# Refining a minibinder against ribosomal protein uL10

Target, large ribosomal subunit protein uL10 from Katanobacteria: MPTEKKQNIINDLKDKFRRAKAVFFVDYKGINASKISALRTEVRENDGEIEIAKNTLVNIAAGENISNKLTGPTAIIFAFSDPIAALKPAYKLFKEIQLPTFKIGILDGRLISDKEMLELATIPSCEILAAKLVGQLKSPIYRLHNALISNQNKLVLTLSAIASQKQ

Starting binder, 82 residues: MERDYTAAERRRIERAVDDHAGNPELPARLRRFRAASERLVDHPSRASLTLFLLESRQILKDAAENGMTGDELIALAQRVFR

In silico complex, binder last:
Amino acid sequence: MPTEKKQNIINDLKDKFRRAKAVFFVDYKGINASKISALRTEVRENDGEIEIAKNTLVNIAAGENISNKLTGPTAIIFAFSDPIAALKPAYKLFKEIQLPTFKIGILDGRLISDKEMLELATIPSCEILAAKLVGQLKSPIYRLHNALISNQNKLVLTLSAIASQKQ
Amino acid sequence: MERDYTAAERRRIERAVDDHAGNPELPARLRRFRAASERLVDHPSRASLTLFLLESRQILKDAAENGMTGDELIALAQRVFR
Repeated sequence: MPTEKKQNIINDLKDKFRRAKAVFFVDYKGINASKISALRTEVRENDGEIEIAKNTLVNIAAGENISNKLTGPTAIIFAFSDPIAALKPAYKLFKEIQLPTFKIGILDGRLISDKEMLELATIPSCEILAAKLVGQLKSPIYRLHNALISNQNKLVLTLSAIASQKQ
Repeated sequence: MERDYTAAERRRIERAVDDHAGNPELPARLRRFRAASERLVDHPSRASLTLFLLESRQILKDAAENGMTGDELIALAQRVFR
């Protein structure tokens, strides 16, 4: 049975996993304390949180889908509003010093790879891309979506609503 | 709505679909794209939009790497989800 202290950590992590729109796991080995503190500040400025926890506790809190995917020291980046915005400070640091090492992420319930996390960090503002898709009714992506989904008008309304949002 | 194709265009599309229907990567990518599309419509949010955008870039990249046109990709999707 976990100790009271371990259980409190697990419960705190579970609450953050529940609230987060996305979660990113990185290896912070090799990053000095000054850069970790700066990264933490920048993540917080983007409505995120960075937390370091032992992999055994993280596996319990996050569930079976990330088992055996976390090796070595783990820092968790929680994104509470914009998934891309919270990830970008870590990507910026990666471009400067080739650290942190990206492990895996969870986005809208889907497990994403280190390669997908790197690609995600390069995506322009979701609002700008959504607006472009709305304006291009014959784009391959719009046509593909419409071929697969029976409620075609809802996509246009959804993209327009997101494109006009400020958060 | 589908546009009219010439007979030659239809044969080209059918050959491309036949060539790629057995490819495990493209049908699997299409399934992920469809799932992301459904999530965005049923549960609109910044997270579901972000995942949809990621899957959109990935399926277009894979189609381009396989020399597929948009029409051919759509036809493949219709075969896969028939």

The binder's second, third and fourth helices meet a site that includes a hydrophobic helical stretch of the target, Ile141 to Ile149, and a mixed surface around Leu107, Arg110, Glu119 and Cys126. Every structure and outcome here is a model's prediction, not a laboratory measurement. Replacements are always in the binder, and each variant is built on and compared with the best design so far.

## Variant 1

Problem: Phe33 rests on target Ile141, Leu144, His145 and Leu148, Glu38 touches target Ile149, and Arg46 pairs with target Asp82 and Glu127. Do Phe33Arg, Glu38Asp and Arg46Ala make a better binder?

Solution: No, a far worse one is predicted, with no reliable placement on the target. Putting a charge in the hydrophobic seat of Phe33 is a plausible cause.

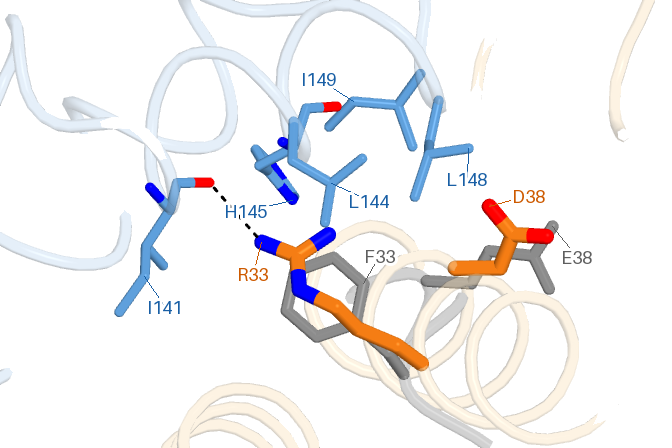
Phe33Arg and Glu38Asp near target Ile141, Leu144, Leu148 and Ile149, with old side chains gray, new ones orange and target residues blue. These views use one predicted model apiece and draw its polar contacts as dashes; some don't hold up in repeat predictions, and the text doesn't count them.

## Variant 2

Problem: Arg46 has its salt bridges, Ser56 touches target Ile141, and Ile59 touches target Leu144. Arg46Leu, Ser56Ala and Ile59Val: keep or toss?

Solution: Either; predicted binding is about the same, so the starting design stays. Leu46 meets target Ser81, while Ala56 and Val59 keep their partners. The salt bridges seem dispensable.

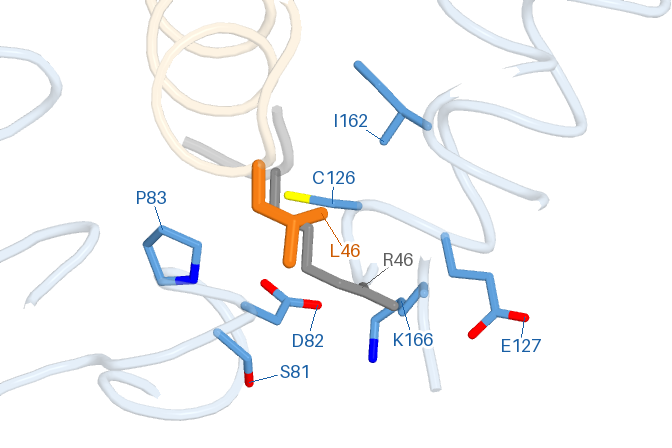
Arg46Leu near target Ser81, Asp82 and Glu127.

## Variant 3

Problem: Leu53 lies against target Cys126 and Leu129, Ile59 touches target Leu144, and Ala77 grazes target Leu144 and Leu148. Which binds more tightly, the Leu53Ala, Ile59Val, Ala77Gly variant or the starting design?

Solution: The variant, by prediction, and it is carried forward. Ala53 meets target Ile123 and Leu129, Val59 keeps its partner, and Gly77 only brushes target Leu148. Smaller side chains may let the helices settle closer.

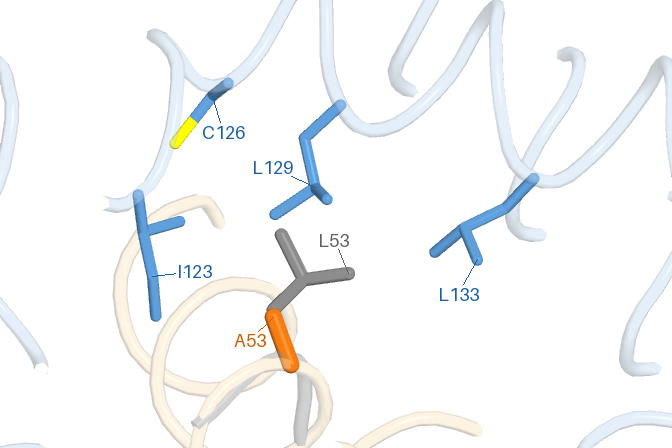
Leu53Ala near target Ile123, Cys126 and Leu129.

## Variant 4

Problem: Ala47 touches target Asp108, Leu54 covers target Glu116, Glu119 and Leu120, and Arg57 hydrogen-bonds to target Thr122. Would you keep Ala47Gly, Leu54Pro and Arg57Leu or drop them?

Solution: Drop them; predicted binding suffers badly, and no convincing complex emerges. Proline and glycine both destabilize helices and may disrupt the third one, while leucine cannot make arginine's hydrogen bond.

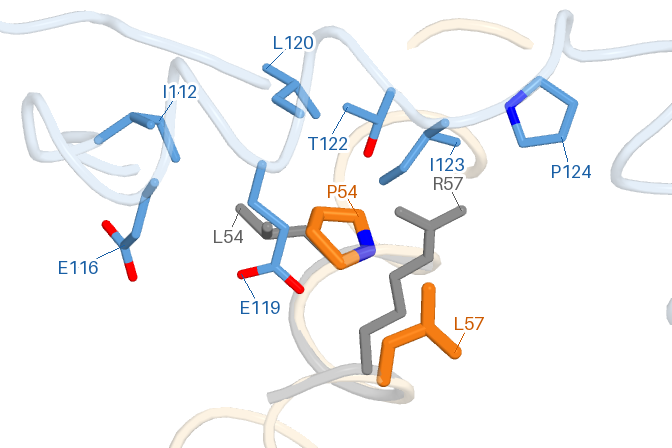
Leu54Pro and Arg57Leu, laid onto the earlier design's pose, near target Glu116, Glu119, Leu120 and Thr122.

## Variant 5

Problem: Ala47 and Arg57 sit as before, and Ile74 rests on target Arg143 and Leu144. Are Ala47Lys, Arg57Tyr and Ile74Leu likely to gain or lose affinity?

Solution: Likely to lose it, in the model. Docking is too uncertain for contacts to explain why, though both variants that remove Arg57 fare poorly.

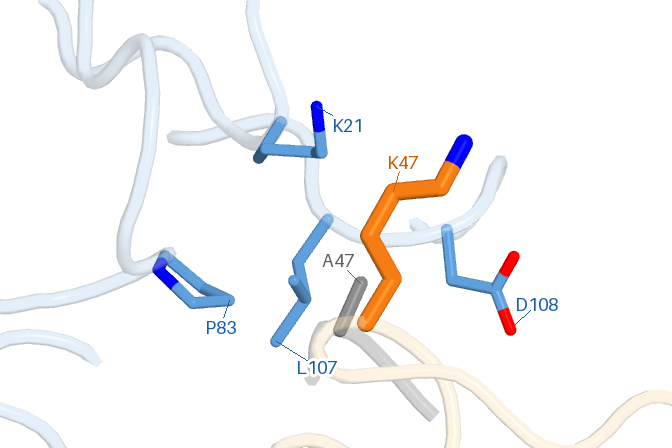
Ala47Lys near target Lys21, Pro83, Leu107 and Asp108.

## Variant 6

Problem: Leu30 touches target Leu144, Glu38 touches target Ile149, and Thr50 sits against target Pro83 and Leu107. What happens to binding with Leu30Ile, Glu38Arg and Thr50Ala?

Solution: It is predicted to improve greatly, and all three are carried forward. Ala50 nestles among target Pro83, Ile84 and Leu107, Arg38 stays on target Ile149, and Ile30 skims target Leu148. A small, helix-friendly methyl may suit this nonpolar pocket better than threonine, though its share of the gain is unknown.

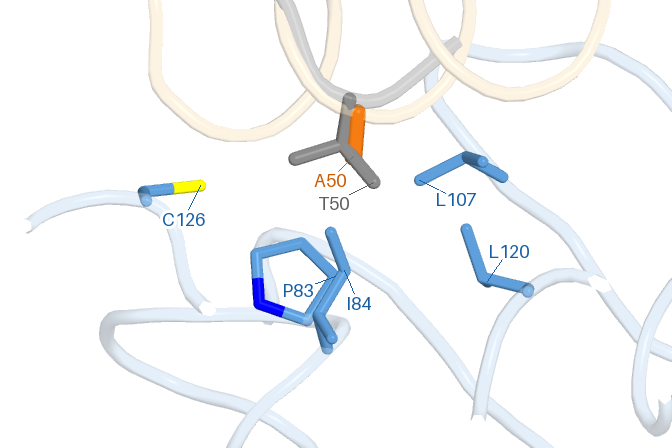
Thr50Ala near target Pro83, Ile84 and Leu107.

## Variant 7

Problem: Ser37 hydrogen-bonds to target His145, Ser48 grazes target Asp108, and Leu51 lies across target Leu107, Asp108 and Arg110. Do Ser37Val, Ser48Lys and Leu51Tyr improve the binder?

Solution: No, it is predicted to be much worse. Lys48 gains a salt bridge to target Asp108, but Val37 loses the hydrogen bond and binder Glu55 parts from target Arg110. Tyr51 still touches target Leu107 and Arg110, but its ring may fit poorly.

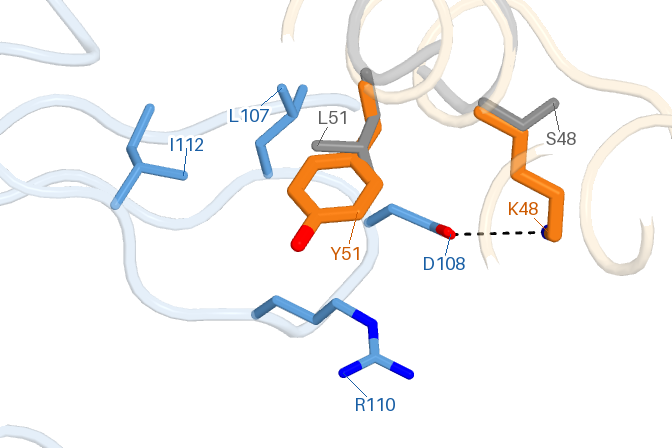
Leu51Tyr and Ser48Lys near target Leu107, Asp108 and Arg110.

## Variant 8

Problem: Arg34 rests on target Leu148 and hydrogen-bonds to its backbone, Gln58 brushes target Glu116 and Glu119, and Glu65 has no lasting partner. Arg34Leu, Gln58Leu and Glu65Ala: keep or toss?

Solution: Keep; predicted binding improves, making this the best design so far. Leu34 covers target Leu148 and Ile149, Leu58 leans on target Glu116, and binder Arg29 pairs with that glutamate. Ala65 stays clear. Added nonpolar packing may help.

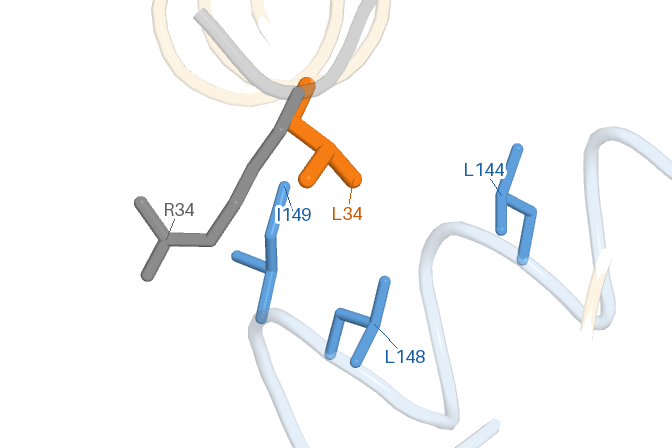
Arg34Leu near target Leu144, Leu148 and Ile149.

## Variant 9

Problem: Ala50 occupies its pocket, Leu51 lies beside target Leu107, and Leu54 spans target Ile112, Glu116, Glu119, Leu120 and Ile123. Which binds more tightly, the Ala50Met, Leu51Phe, Leu54Trp variant or the best design so far?

Solution: The best design so far, by a wide predicted margin. Met50 points out of the pocket toward target Glu119, Leu120 and Ile123, and Phe51 loses target Asp108. Trp54 hydrogen-bonds to target Glu119 but leaves Leu120 and Ile123. This face probably lacks room for so much bulk.

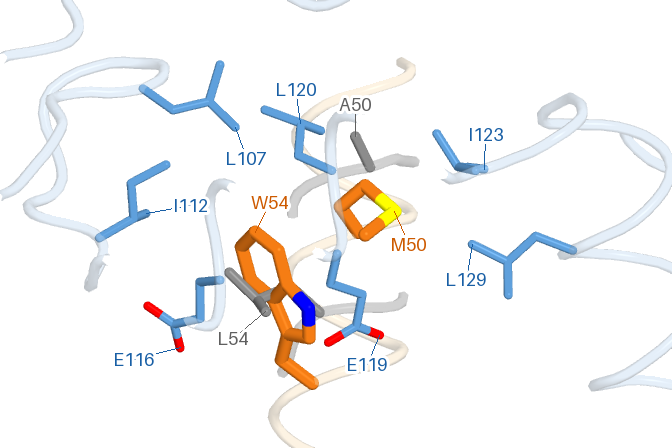
Leu54Trp and Ala50Met near target Leu107, Glu119, Leu120 and Ile123.

## Variant 10

Problem: Glu2 makes no steady contact, Ala50 sits in its pocket, and Phe52 reaches target Leu133, Ile141 and Leu155. Would you keep or drop Glu2Met, Ala50Ser and Phe52Leu?

Solution: Drop them; binding is expected to weaken. Met2 stays clear, Ser50 brings a hydroxyl among the same nonpolar neighbors, and Leu52 hardly reaches target Leu155. Either the added polarity or the lost packing could be responsible.

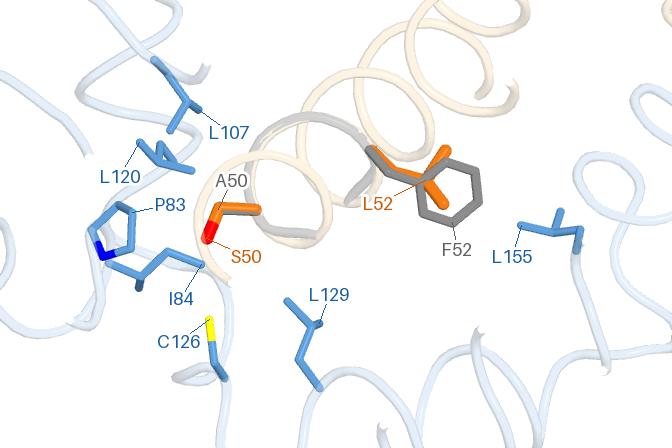
Ala50Ser and Phe52Leu near target Pro83, Ile84, Leu107 and Leu155.

## Variant 11

Problem: Leu34 covers target Leu148 and Ile149, Leu60 touches target Pro140 and Ile141, and Gly70 skims target Pro140. Should Leu34Arg, Leu60Met and Gly70Asp gain or lose affinity?

Solution: Likely neither; predicted affinity holds, and they are not adopted. Arg34 touches both partners and regains its backbone hydrogen bond, Met60 packs as leucine does, and Asp70 meets target Pro140. This casts doubt on Leu34 as the source of variant 8's gain.

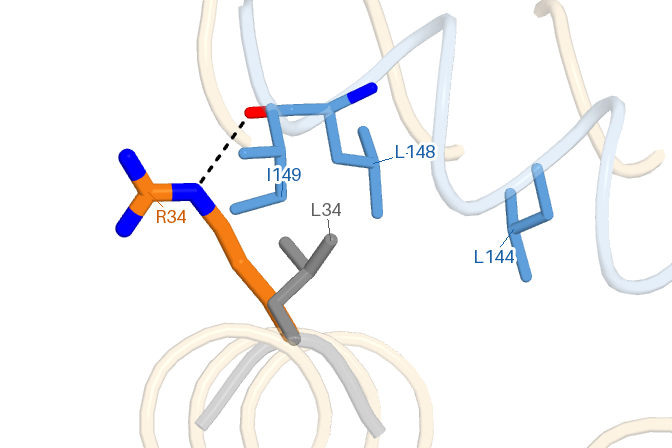
Leu34Arg near target Leu144, Leu148 and Ile149.

## Variant 12

Problem: Met1 has no regular partner, Arg46 touches target Cys126, and Gly70 skims target Pro140. What happens with Met1Gln, Arg46Pro and Gly70Asp?

Solution: Predicted binding is roughly unchanged, so nothing is carried forward. Pro46 meets target Ser81, Asp70 meets target Pro140, and Gln1 stays clear. Position 46 lies at the start of its helix, where proline is often tolerated.

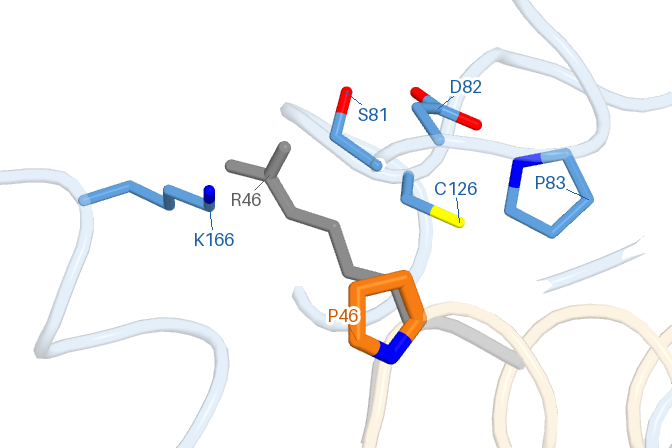
Arg46Pro near target Ser81, Asp82 and Cys126.

## Variant 13

Problem: Asp18 makes no steady contact. Arg32 pairs with target Glu116 but sits near the like charge of target Arg110, and Glu55 sits near target Glu116. Do Asp18Glu, Arg32Asp and Glu55Asp make a better binder?

Solution: No, it is no different in the prediction, and the best design so far stays. Glu18 stays clear, while Asp32 and Asp55 both pair with target Arg110. Losing the bridge to target Glu116 may offset this, or water may screen these charges.

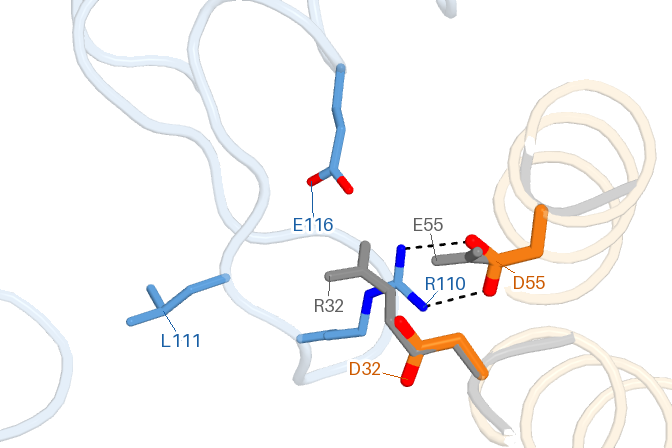
Arg32Asp and Glu55Asp near target Arg110 and Glu116.

## Variant 14

Problem: Val41 touches target Lys154 and Leu155, Ala47 touches target Lys21 and Asp108, and Asp71 pairs with target Arg143. Val41Tyr, Ala47Ile and Asp71Tyr: keep or toss?

Solution: Toss; predicted binding worsens. Tyr41 hydrogen-bonds to target His145 and the backbone of Asn151 and Leu155, and Ile47 adds target Pro83 and Leu107. However, Tyr71 forfeits the salt bridge and binder Phe52 loses target Ile141. The added bulk may disturb the fit.

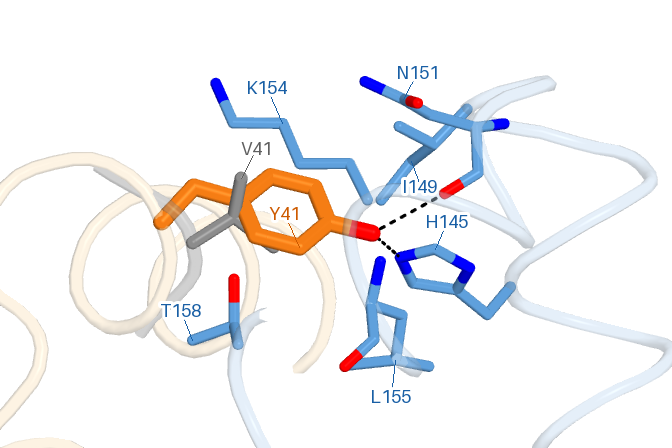
Val41Tyr near target His145, Asn151, Lys154 and Leu155.

## Variant 15

Problem: Ala53 touches target Ile123 and Leu129, Lys61 pairs with target Glu119, and Gly77 brushes target Leu148. Which binds more tightly, the Ala53Leu, Lys61Arg, Gly77Ala variant or the best design so far?

Solution: The best design so far, by a large predicted margin. Arg61 keeps the bridge, Leu53 adds target Cys126 and Ala77 presses on target Leu148, but binder Leu49 loses target Leu129. As in variant 3, crowding is a plausible reason, though positions 53 and 77 change together both times.

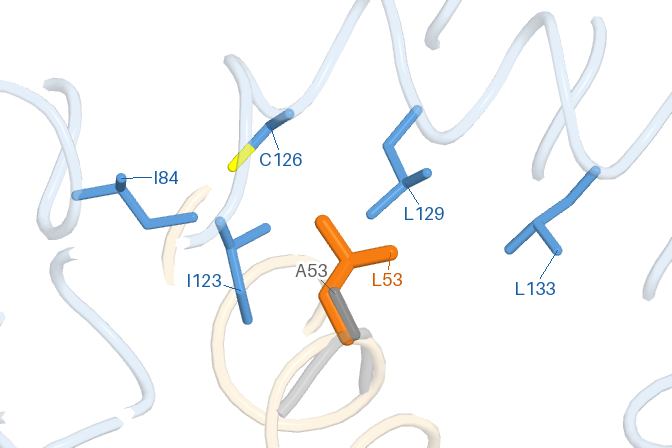
Ala53Leu near target Ile123, Cys126 and Leu129.

## What the target wants

The overall best is variant 8, which includes the replacements of variants 3 and 6. It has a confidently modelled interface and far better predicted binding than the start.

Final binder: MERDYTAAERRRIERAVDDHAGNPELPARIRRFLAASRRLVDHPSRASLALFALESRLVLKDAAANGMTGDELIALGQRVFR

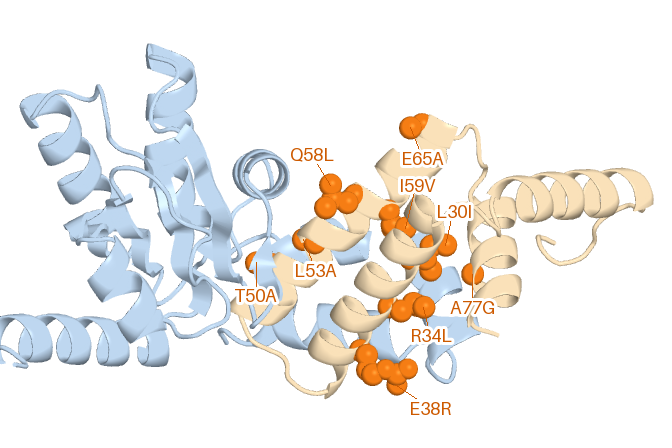
The whole final complex, with the target pale blue, the binder pale orange and side chains that differ from the start as orange spheres.

Since replacements come in groups, each preference is an inference. The predictions favor a closely fitting third helix, with alanine at binder position 47, at 50 against target Pro83, Ile84 and Leu107, and at 53 against target Ile123 and Leu129, the last together with binder Gly77. Leucine suits binder positions 51 and 54, while binder Phe33 and Phe52 cover the hydrophobic surface around target Ile141.

The favored designs also keep binder Ser37 bonded to target His145, binder Arg57 to target Thr122, and binder Asp71 to target Arg143. Binder positions 34, 46 and 70 appear tolerant, and rearranging charges near target Arg110 brings no predicted gain. The predictions argue against charge at binder position 33, polarity at 50, proline in the middle of the third helix, and larger side chains at 47, 50, 51, 53 or 54, even when they add contacts.